# Designing a minibinder against a RimI-like acetylase

The target is a bacterial ribosomal protein S18 acetylase RimI-like enzyme.

Target sequence: MNHTFVIKRATMDDIDSIALLFDKYRLFYKQQSNLEQATFFIENRLRNNESVIFLAKERDNPSIELGFTQLYPSFSSVSMQKLWILNDLYVDEKARKCGVAKQLLKQAAHFARQSEAKSIILETVMDNIPAQRLYESIGYEKDKDVYHYYLDLTNPS

Starting binder: MTFEELLEELKEEFEEDLERNGPEQAEFFLMYLDDLADTEEEEERLDELYEYFEERIAERRAQ

Predicted starting complex, target first:
């Protein structure tokens, strides 16, 4: 399953590759393509050490990018421990049937464990059943004991 | 849950989502689907389900 690709932690040298995947990811979520803004966003996250990105590439042709996941750092104040937010997971259509998404999730979990984090948390829409089952297959558990509140700051007043 | 239970859940949830929210939303069911397999037999079964979902989505878009 893993013999056709490798996963690496992204560096500043990988910005253009990640931005292309990120732009496709946003298209899947019904956003409009904006490669310039995608590049700027990814660059800022890496430059400011605001995220950790794992990038999957073809083993025999490392210029071909297959997918990525992005984690944002966070903390649990009560336990005084690190957390990671797994915010993005995307696998390109050309990489179907290779197990890339599962291996990206496993790599993220391995990294988070090595960083001595307490946990990884994520959000997924209720209708995305395959994603929910994928996360559960890795050991994620659905949290049903809290309300999540949002305050919209994009509108005046 | 067994793999057979997973397949049945995926199909039921897909059809409900397709009916309620339309083909564009139901495309999420194609995402990561093949990563749910642990064996070659399961891969084949999920491939069949993937093709079924694609056909159903295309049918709805043609309406």
């Amino acid at each position: 399953m893993n013999h056709t690709f490798v996963i690496k932690r992204a560096t500043m040298d990988d910005i253009d590759s990640i931005a292309l995947l990120f732009d496709k990811y946003r298209l899947f979520y019904k956003q409009q393509s904006n490669l310039e803004q995608a590049t700027f966003f990814i660059e800022n996250r890496l430059r400011n050490n605001e995220s950790v990105i794992f990038l999957a590439k073809e083993r025999d042709n490392p210029s071909i990018e297959l997918g990525f996941t992005q984690l944002y750092p966070s903390f649990s104040s009560v336990s005084m421990q690190k957390l990671w937010i797994l915010n993005d997971l995307y696998v390109d259509e050309k990489a179907r049937k290779c197990g890339v998404a599962k291996q990206l999730l496993k790599q993220a979990a391995h990294f988070a464990r090595q960083s001595e984090a307490k946990s990884i948390i994520l959000e997924t829409v209720m209708d995305n059943i395959p994603a929910q089952r994928l996360y559960e297959s890795i050991g994620y558990e659905k949290d049903k004991d809290v309300y999540h509140y949002y305050l919209d700051l994009t509108n005046p007043s | 849950m067994t793999f057979e239970e997973l397949l049945e859940e995926l199909k039921e949830e897909f059809e409900e989502d397709l009916e309620r929210n339309g083909p564009e939303q139901a495309e999420f069911f194609l995402m990561y689907l093949d990563d749910l397999a642990d064996t070659e037999e399961e891969e084949e079964r999920l491939d069949e389900l993937y093709e079924y979902f694609e056909e159903r989505i295309a049918e709805r878009r043609a309406q």

All structures and binding changes here are computer predictions, not laboratory measurements.

## Aspartate 17 to proline, glutamate 27 to lysine, tyrosine 32 to alanine

Problem: The binder's Asp17 lies against the target's Asp127, and Glu27 pairs with target Lys30. Binder Tyr32 hydrogen-bonds to the target's Leu89 backbone and packs against Leu89, Ala101, Ala131 and Leu134. What does replacing all three do?

Solution: Predicted affinity is about unchanged, so the starting design remains the parent. Ala32 reaches only target Pro130 and Leu134, while Lys27 pairs with target Glu93 and Pro17 removes a clash of like charges. Gains and losses may cancel.

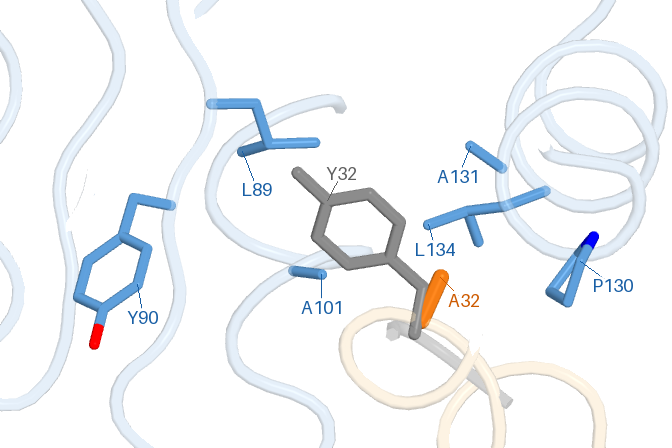
Tyrosine 32 to alanine near target Leu89, Ala101 and Leu134, with the old side chain gray, the new one orange and target residues blue. Throughout, dashed lines are the polar contacts of just the one model drawn; the text follows the consensus of the predictions, so the two can differ.

## Leucine 10 to phenylalanine

Problem: Leu10, in the binder's first helix, rests on target Ile129 and Pro130. Does an aromatic ring suit this spot?

Solution: The variant is a poorer predicted binder and is set aside. It cannot be placed reliably on the target, so crowding by the ring is only a guess.

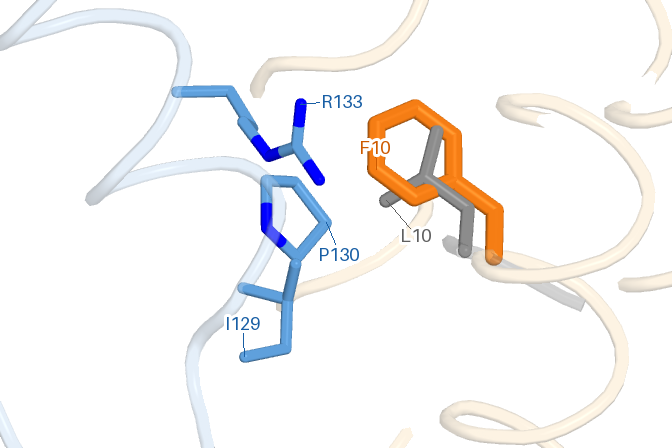
Leucine 10 to phenylalanine beside target Ile129, Pro130 and Arg133.

## Phenylalanine 28 to glutamine

Problem: The binder's Phe28, in helix 2, packs against the target's own Phe28, Tyr29 and Asn128. How does a polar amide compare?

Solution: There is no clear predicted change, and the parent stays. Gln28 loses target Tyr29 but keeps the other contacts, suggesting that the ring is dispensable.

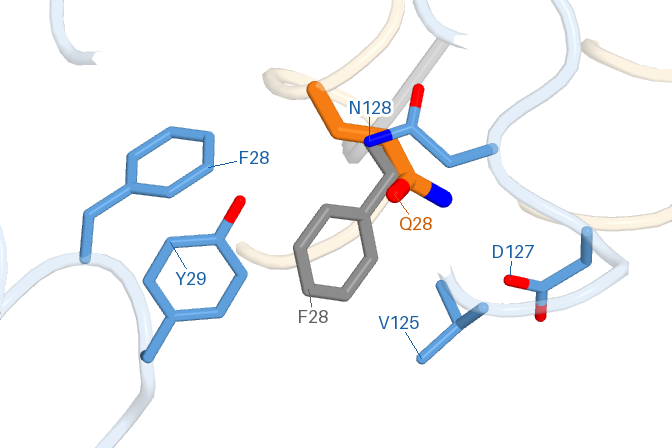
Phenylalanine 28 to glutamine near target Phe28, Tyr29 and Asn128.

## Leucine 33 to asparagine

Problem: Binder Leu33, in helix 2, touches target Pro130. What happens with a shorter, polar side chain?

Solution: Predicted affinity decreases sharply, and the mutation is dropped. The binding geometry is uncertain, but asparagine probably covers proline's nonpolar ring poorly and may weaken the binder's helix.

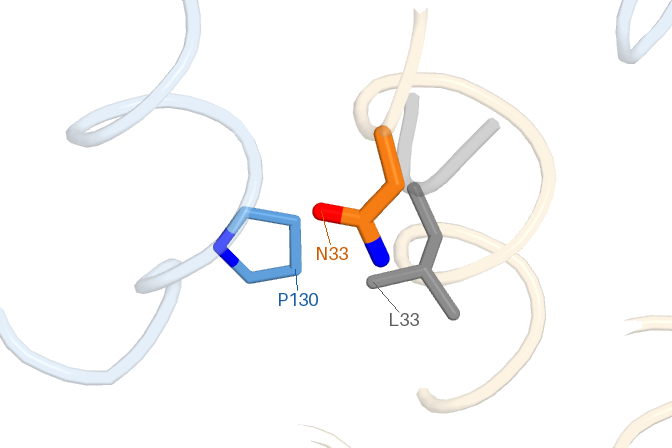
Leucine 33 to asparagine beside target Pro130.

## Alanine 37 to valine

Problem: Ala37, in a binder loop, only grazes target Lys102. What does added bulk do?

Solution: The result is a predicted loss, so alanine stays. No dependable arrangement of the complex emerges to explain it, though branched valine may strain the loop.

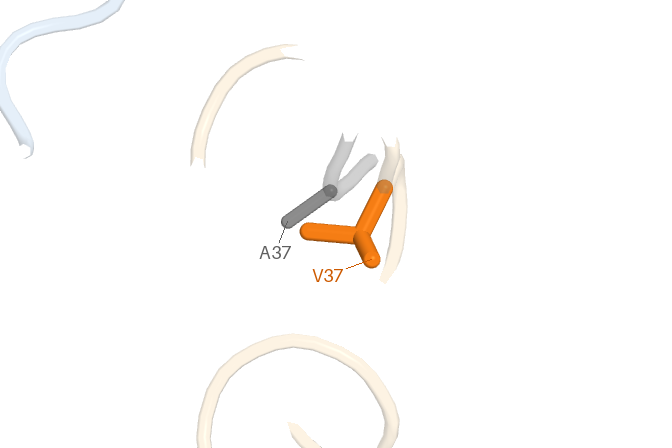
Alanine 37 to valine, with no target residue near enough to be drawn.

## Tyrosine 50 to aspartate

Problem: Tyr50, in the binder's third helix, lies against target Arg96. How does a negative charge fare beside this basic loop?

Solution: The mutation is predicted to destabilize the complex and is discarded. Asp50 forms a salt bridge with target Lys97, but this apparently cannot repay the lost packing on Arg96 and lost binder contacts with target Asp127 and Lys30.

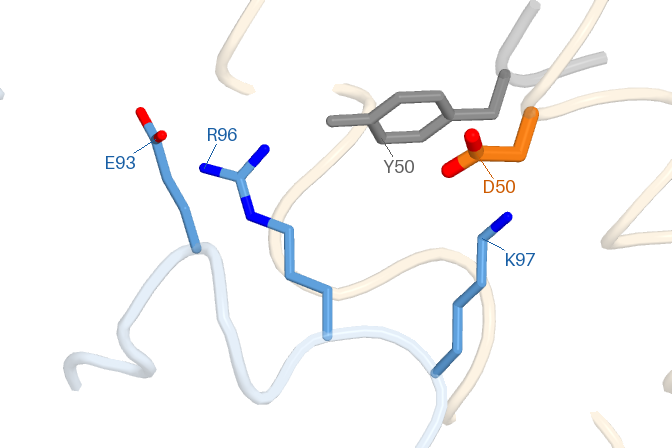
Tyrosine 50 to aspartate near target Arg96 and Lys97.

## Tyrosine 50 to arginine

Problem: What if the same binder tyrosine, resting on target Arg96, becomes positively charged?

Solution: Predicted affinity decreases, and Tyr50 stays. Arg50 puts a like charge near target Arg96, which loses its salt bridge to binder Asp34. Since both charges fare poorly, the ring's packing probably helps this parent.

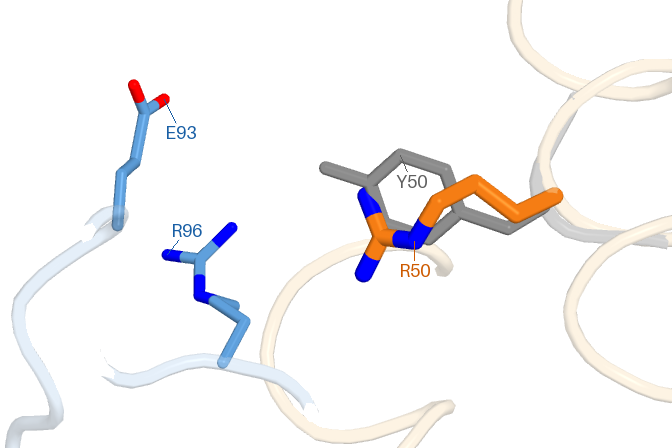
Tyrosine 50 to arginine near target Glu93 and Arg96.

## Asparagine 21 to serine, glutamate 24 to aspartate, phenylalanine 29 to tyrosine

Problem: Binder Asn21 hydrogen-bonds to target Asp127, Glu24 brushes target Lys30, and Phe29 covers target Ile129 and Pro130. How do three conservative mutations add up?

Solution: They give a predicted loss and are not kept. The modelled placement is unreliable, and no single mutation can be blamed, although serine may be too short to reach target Asp127.

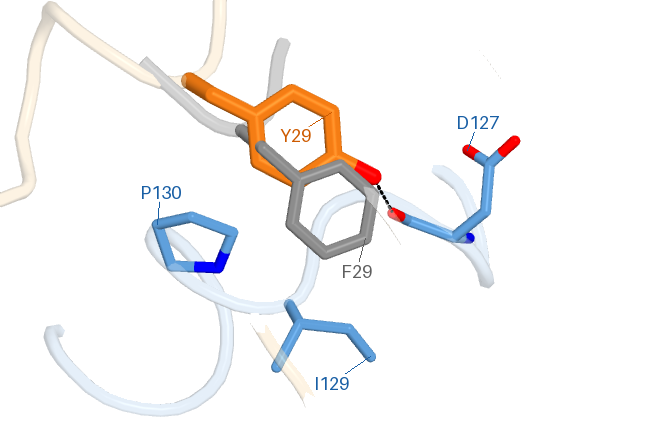
Phenylalanine 29 to tyrosine near target Asp127, Ile129 and Pro130.

## Leucine 6 to asparagine

Problem: Leu6, in the binder's first helix, packs against target Arg133. Is a polar neighbor better or worse here?

Solution: This variant is a poorer predicted binder, so the parent stands. A backbone hydrogen bond to target Arg133 replaces the packing, while binder Asp17 and Asn21 lose contact with target Asp127. Leucine may help seat the whole helix.

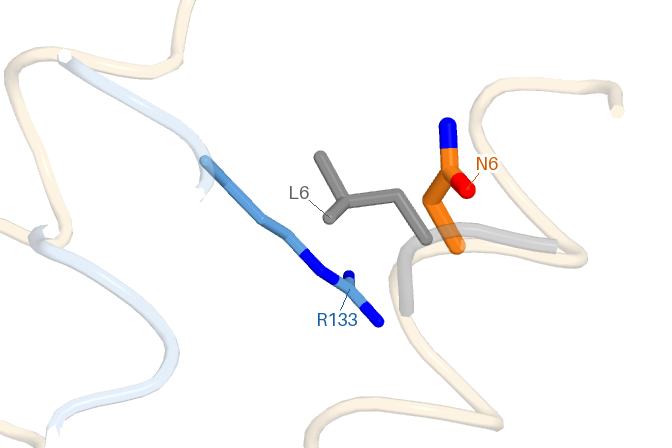
Leucine 6 to asparagine beside target Arg133.

## Aspartate 38 to alanine, glutamate 43 to leucine, tyrosine 50 to threonine

Problem: The binder's loop residue Asp38 pairs with target Lys102, Glu43 has no lasting target contact, and Tyr50 lies on target Arg96. What follows from changing them together?

Solution: Predicted affinity decreases, and none is retained. Ala38 and Thr50 lose their contacts, and Leu43 merely skims target Lys97. Binder Asp34 and Asp47 also lose their salt bridges to target Arg96, so weaker electrostatic attraction is a plausible cause.

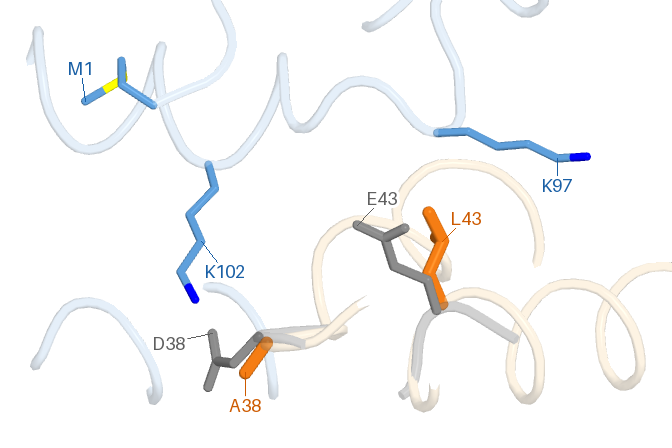
Glutamate 43 to leucine and aspartate 38 to alanine, with target Met1, Lys97 and Lys102.

## Phenylalanine 29 to asparagine, tyrosine 32 to phenylalanine, tyrosine 50 to arginine

Problem: Binder Phe29 covers target Ile129 and Pro130, Tyr32 fills the pocket by target Leu89 and bonds to its backbone, and Tyr50 touches target Arg96. How does this combination fare?

Solution: It is predicted to stabilize the complex and becomes the parent. Phe32 keeps the pocket packing without the hydrogen bond, Asn29 meets target Asn128, and Arg50 has no steady contact. Binder Arg20 now pairs with target Asp127, and Met31 reaches target Tyr90 and Arg96. Arg50 alone was a predicted loss, so the benefit probably involves the other mutations, whose shares cannot be separated.

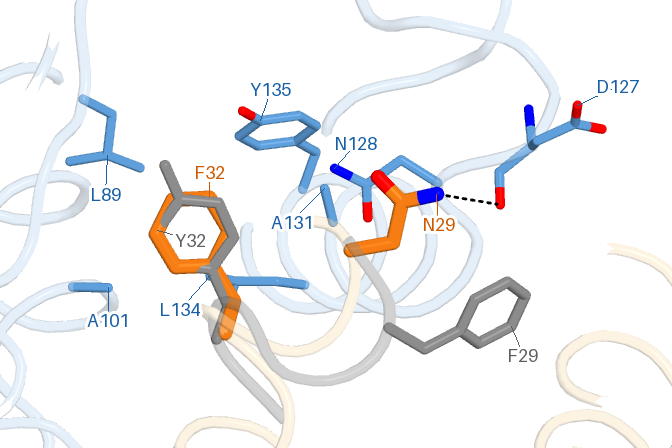
Tyrosine 32 to phenylalanine and phenylalanine 29 to asparagine near target Leu89, Ala101, Asn128 and Leu134.

## Methionine 1 to alanine, leucine 10 to glutamine, aspartate 35 to asparagine

Problem: Binder Met1 grazes target Arg133, and Leu10 rests on target Pro130. Binder Asp35 hydrogen-bonds to the backbone of target Ala101 and Lys102, at the start of a helix. What do these replacements do?

Solution: They bring a large predicted loss and are discarded. Without a trustworthy structure, the cause is uncertain. Gln10 gives up a nonpolar side chain, and Asn35 gives up the negative charge that suits a helix's exposed backbone NH groups.

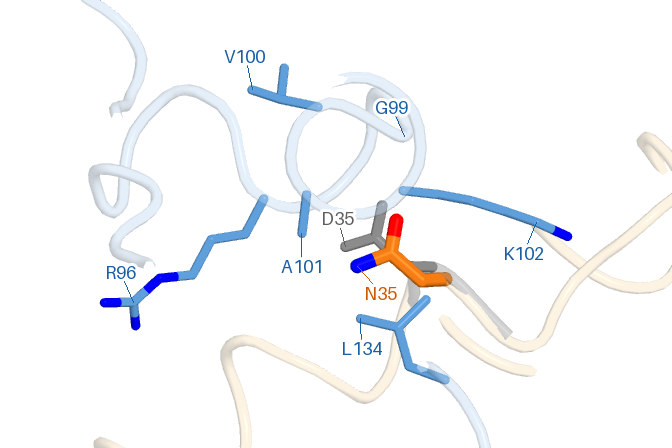
Aspartate 35 to asparagine near target Gly99, Val100, Ala101 and Lys102.

## Phenylalanine 28 to glutamine, with Asn29, Phe32 and Arg50

Problem: In the current parent, binder Phe28 packs against target Phe28 and Tyr29. What does glutamine do in this setting?

Solution: Predicted affinity increases greatly, making this the new parent. Gln28 keeps both contacts and adds a hydrogen bond to the target's Phe28 backbone, while binder Glu24 settles against target Lys30. The same mutation was neutral earlier, so the intervening changes probably let the amide reach its partner.

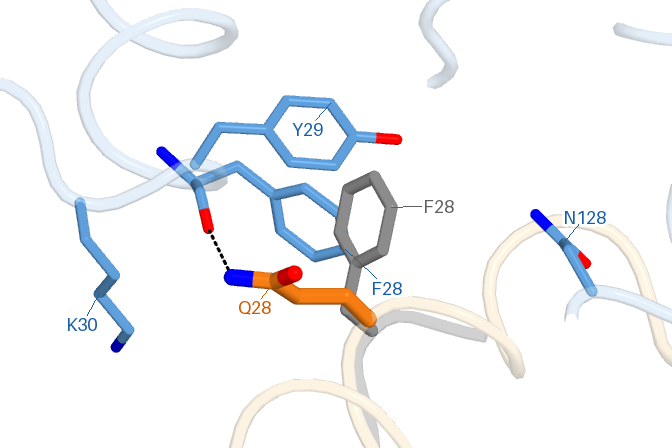
Phenylalanine 28 to glutamine near target Phe28, Tyr29 and Lys30.

## Asparagine 29 to tryptophan

Problem: Binder Asn29 now touches and hydrogen-bonds to target Asn128. How does a large ring compare?

Solution: The variant is a much poorer predicted binder, so Asn29 stays. Trp29 lies on target Ile129 and Pro130, as Phe29 did, and binder Gln28 loses its backbone hydrogen bond. A ring here may hold the helix out of position, which would also fit glutamine's earlier neutral result.

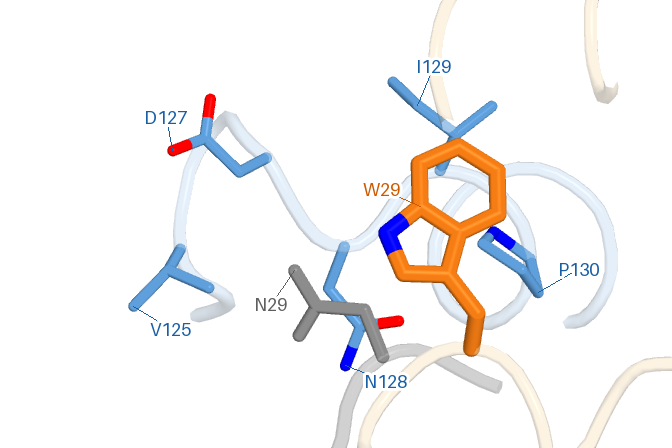
Asparagine 29 to tryptophan near target Asn128, Ile129 and Pro130.

## Leucine 33 to methionine, aspartate 35 to asparagine, glutamate 43 to glutamine

Problem: Binder Leu33 sits on target Pro130, Asp35 bonds to the target backbone at Ala101 and Lys102, and Glu43 has no steady partner. What do similarly sized replacements do?

Solution: Together they are predicted to destabilize the complex, and the parent stays. Met33 barely reaches target Pro130, Asn35 keeps the hydrogen bonds, and Gln43 brushes target Met1 and Lys97. Looser packing or the removal of negative charge could be responsible.

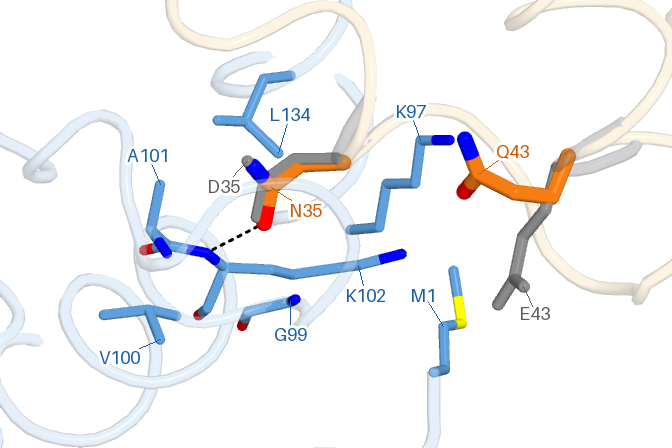
Aspartate 35 to asparagine and glutamate 43 to glutamine, with target Met1, Lys97, Ala101 and Lys102.

## Methionine 31 to threonine

Problem: Met31, in the binder's second helix, touches target Phe28, Tyr29, Tyr90 and Arg96. What does a short, branched side chain do here?

Solution: Predicted affinity decreases steeply, and methionine is kept. Thr31 makes only glancing contacts, and binder Asp35 loses a hydrogen bond to target Lys102. Methionine's length and flexibility probably let it fill the space among the aromatic rings.

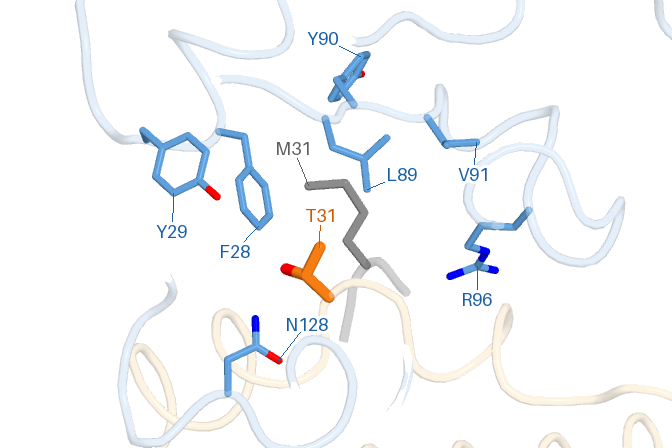
Methionine 31 to threonine near target Phe28, Tyr29, Tyr90 and Arg96.

## Aspartate 34 to methionine

Problem: Binder Asp34, in helix 2, touches target Lys97 without forming a salt bridge. How does an uncharged, longer side chain fare?

Solution: This is a predicted gain, and the variant becomes the parent. Met34 also touches target Lys97, and binder Asp35 gains packing against target Lys102. The contacts explain little, but methionine may suit lysine's hydrocarbon stem, and it favors helices more than aspartate does.

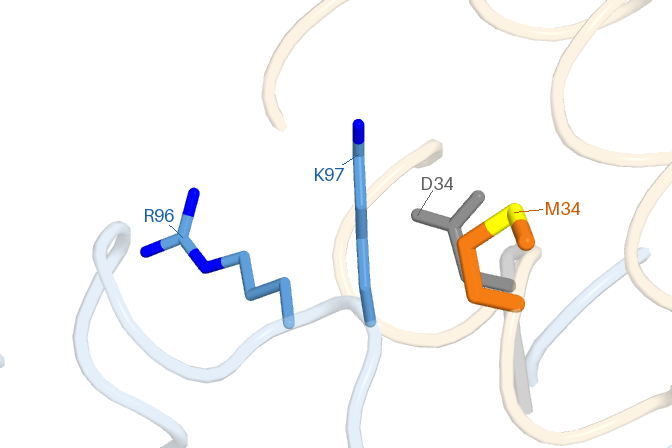
Aspartate 34 to methionine beside target Arg96 and Lys97.

## Aspartate 17 to threonine, glutamate 24 to aspartate, aspartate 38 to glutamate

Problem: Binder Asp17 sits near the like-charged target Asp127, while Glu24 and Asp38 pair with target Lys30 and Lys102, respectively. What do these adjustments do?

Solution: Predicted binding holds about level, so the parent stays. Thr17 hydrogen-bonds to target Asp127 and Asp24 keeps its salt bridge, but Glu38 and binder Arg20 form none. These trades may offset one another.

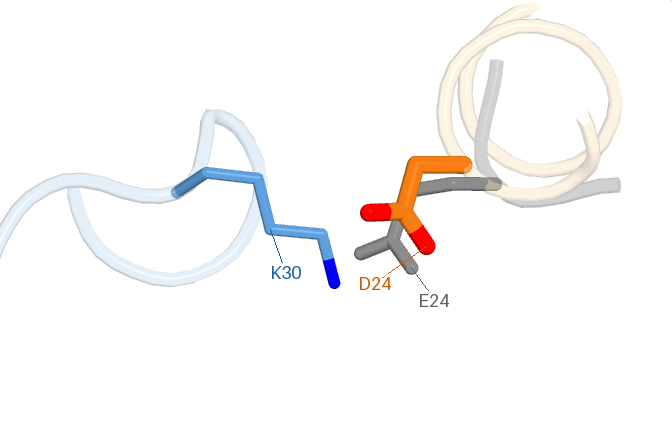
Glutamate 24 to aspartate beside target Lys30.

## What the target wants from a binder

The best design carries phenylalanine 28 to glutamine, phenylalanine 29 to asparagine, tyrosine 32 to phenylalanine, aspartate 34 to methionine and tyrosine 50 to arginine. It is a far better predicted binder than the starting design, with a confidently modelled interface.

Final binder: MTFEELLEELKEEFEEDLERNGPEQAEQNLMFLMDLADTEEEEERLDELREYFEERIAERRAQ

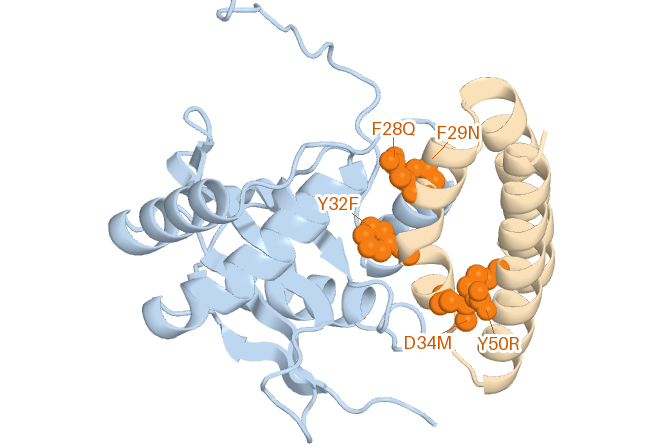
The final complex, with the target pale blue, the binder pale orange and the mutated side chains as orange spheres.

The predictions favor an interface carried by the binder's second helix. Nonpolar side chains suit its center: a long Met31 against target Phe28 and Tyr90, Phe32 in the pocket by target Leu89 and Leu134, Leu33 on target Pro130, and Met34 beside target Lys97. Binder Gln28 and Asn29 supply amides that bond to the target's Phe28 backbone and Asn128. Binder Asp35 caps the target helix at Val100 to Lys102, although its charge is never tested alone.

In the first helix, the predictions favor keeping Leu6 and Leu10 against target Arg133 and Pro130. Salt bridges line the rim, but adding one does not assure a predicted gain, and binder Arg50 shows no benefit of its own.

The predictions argue against a bulky ring at binder positions 10 or 29, short polar residues at 6, 31 or 33, and valine at 37. Context matters too: Gln28 brings a predicted gain only after other binder positions change.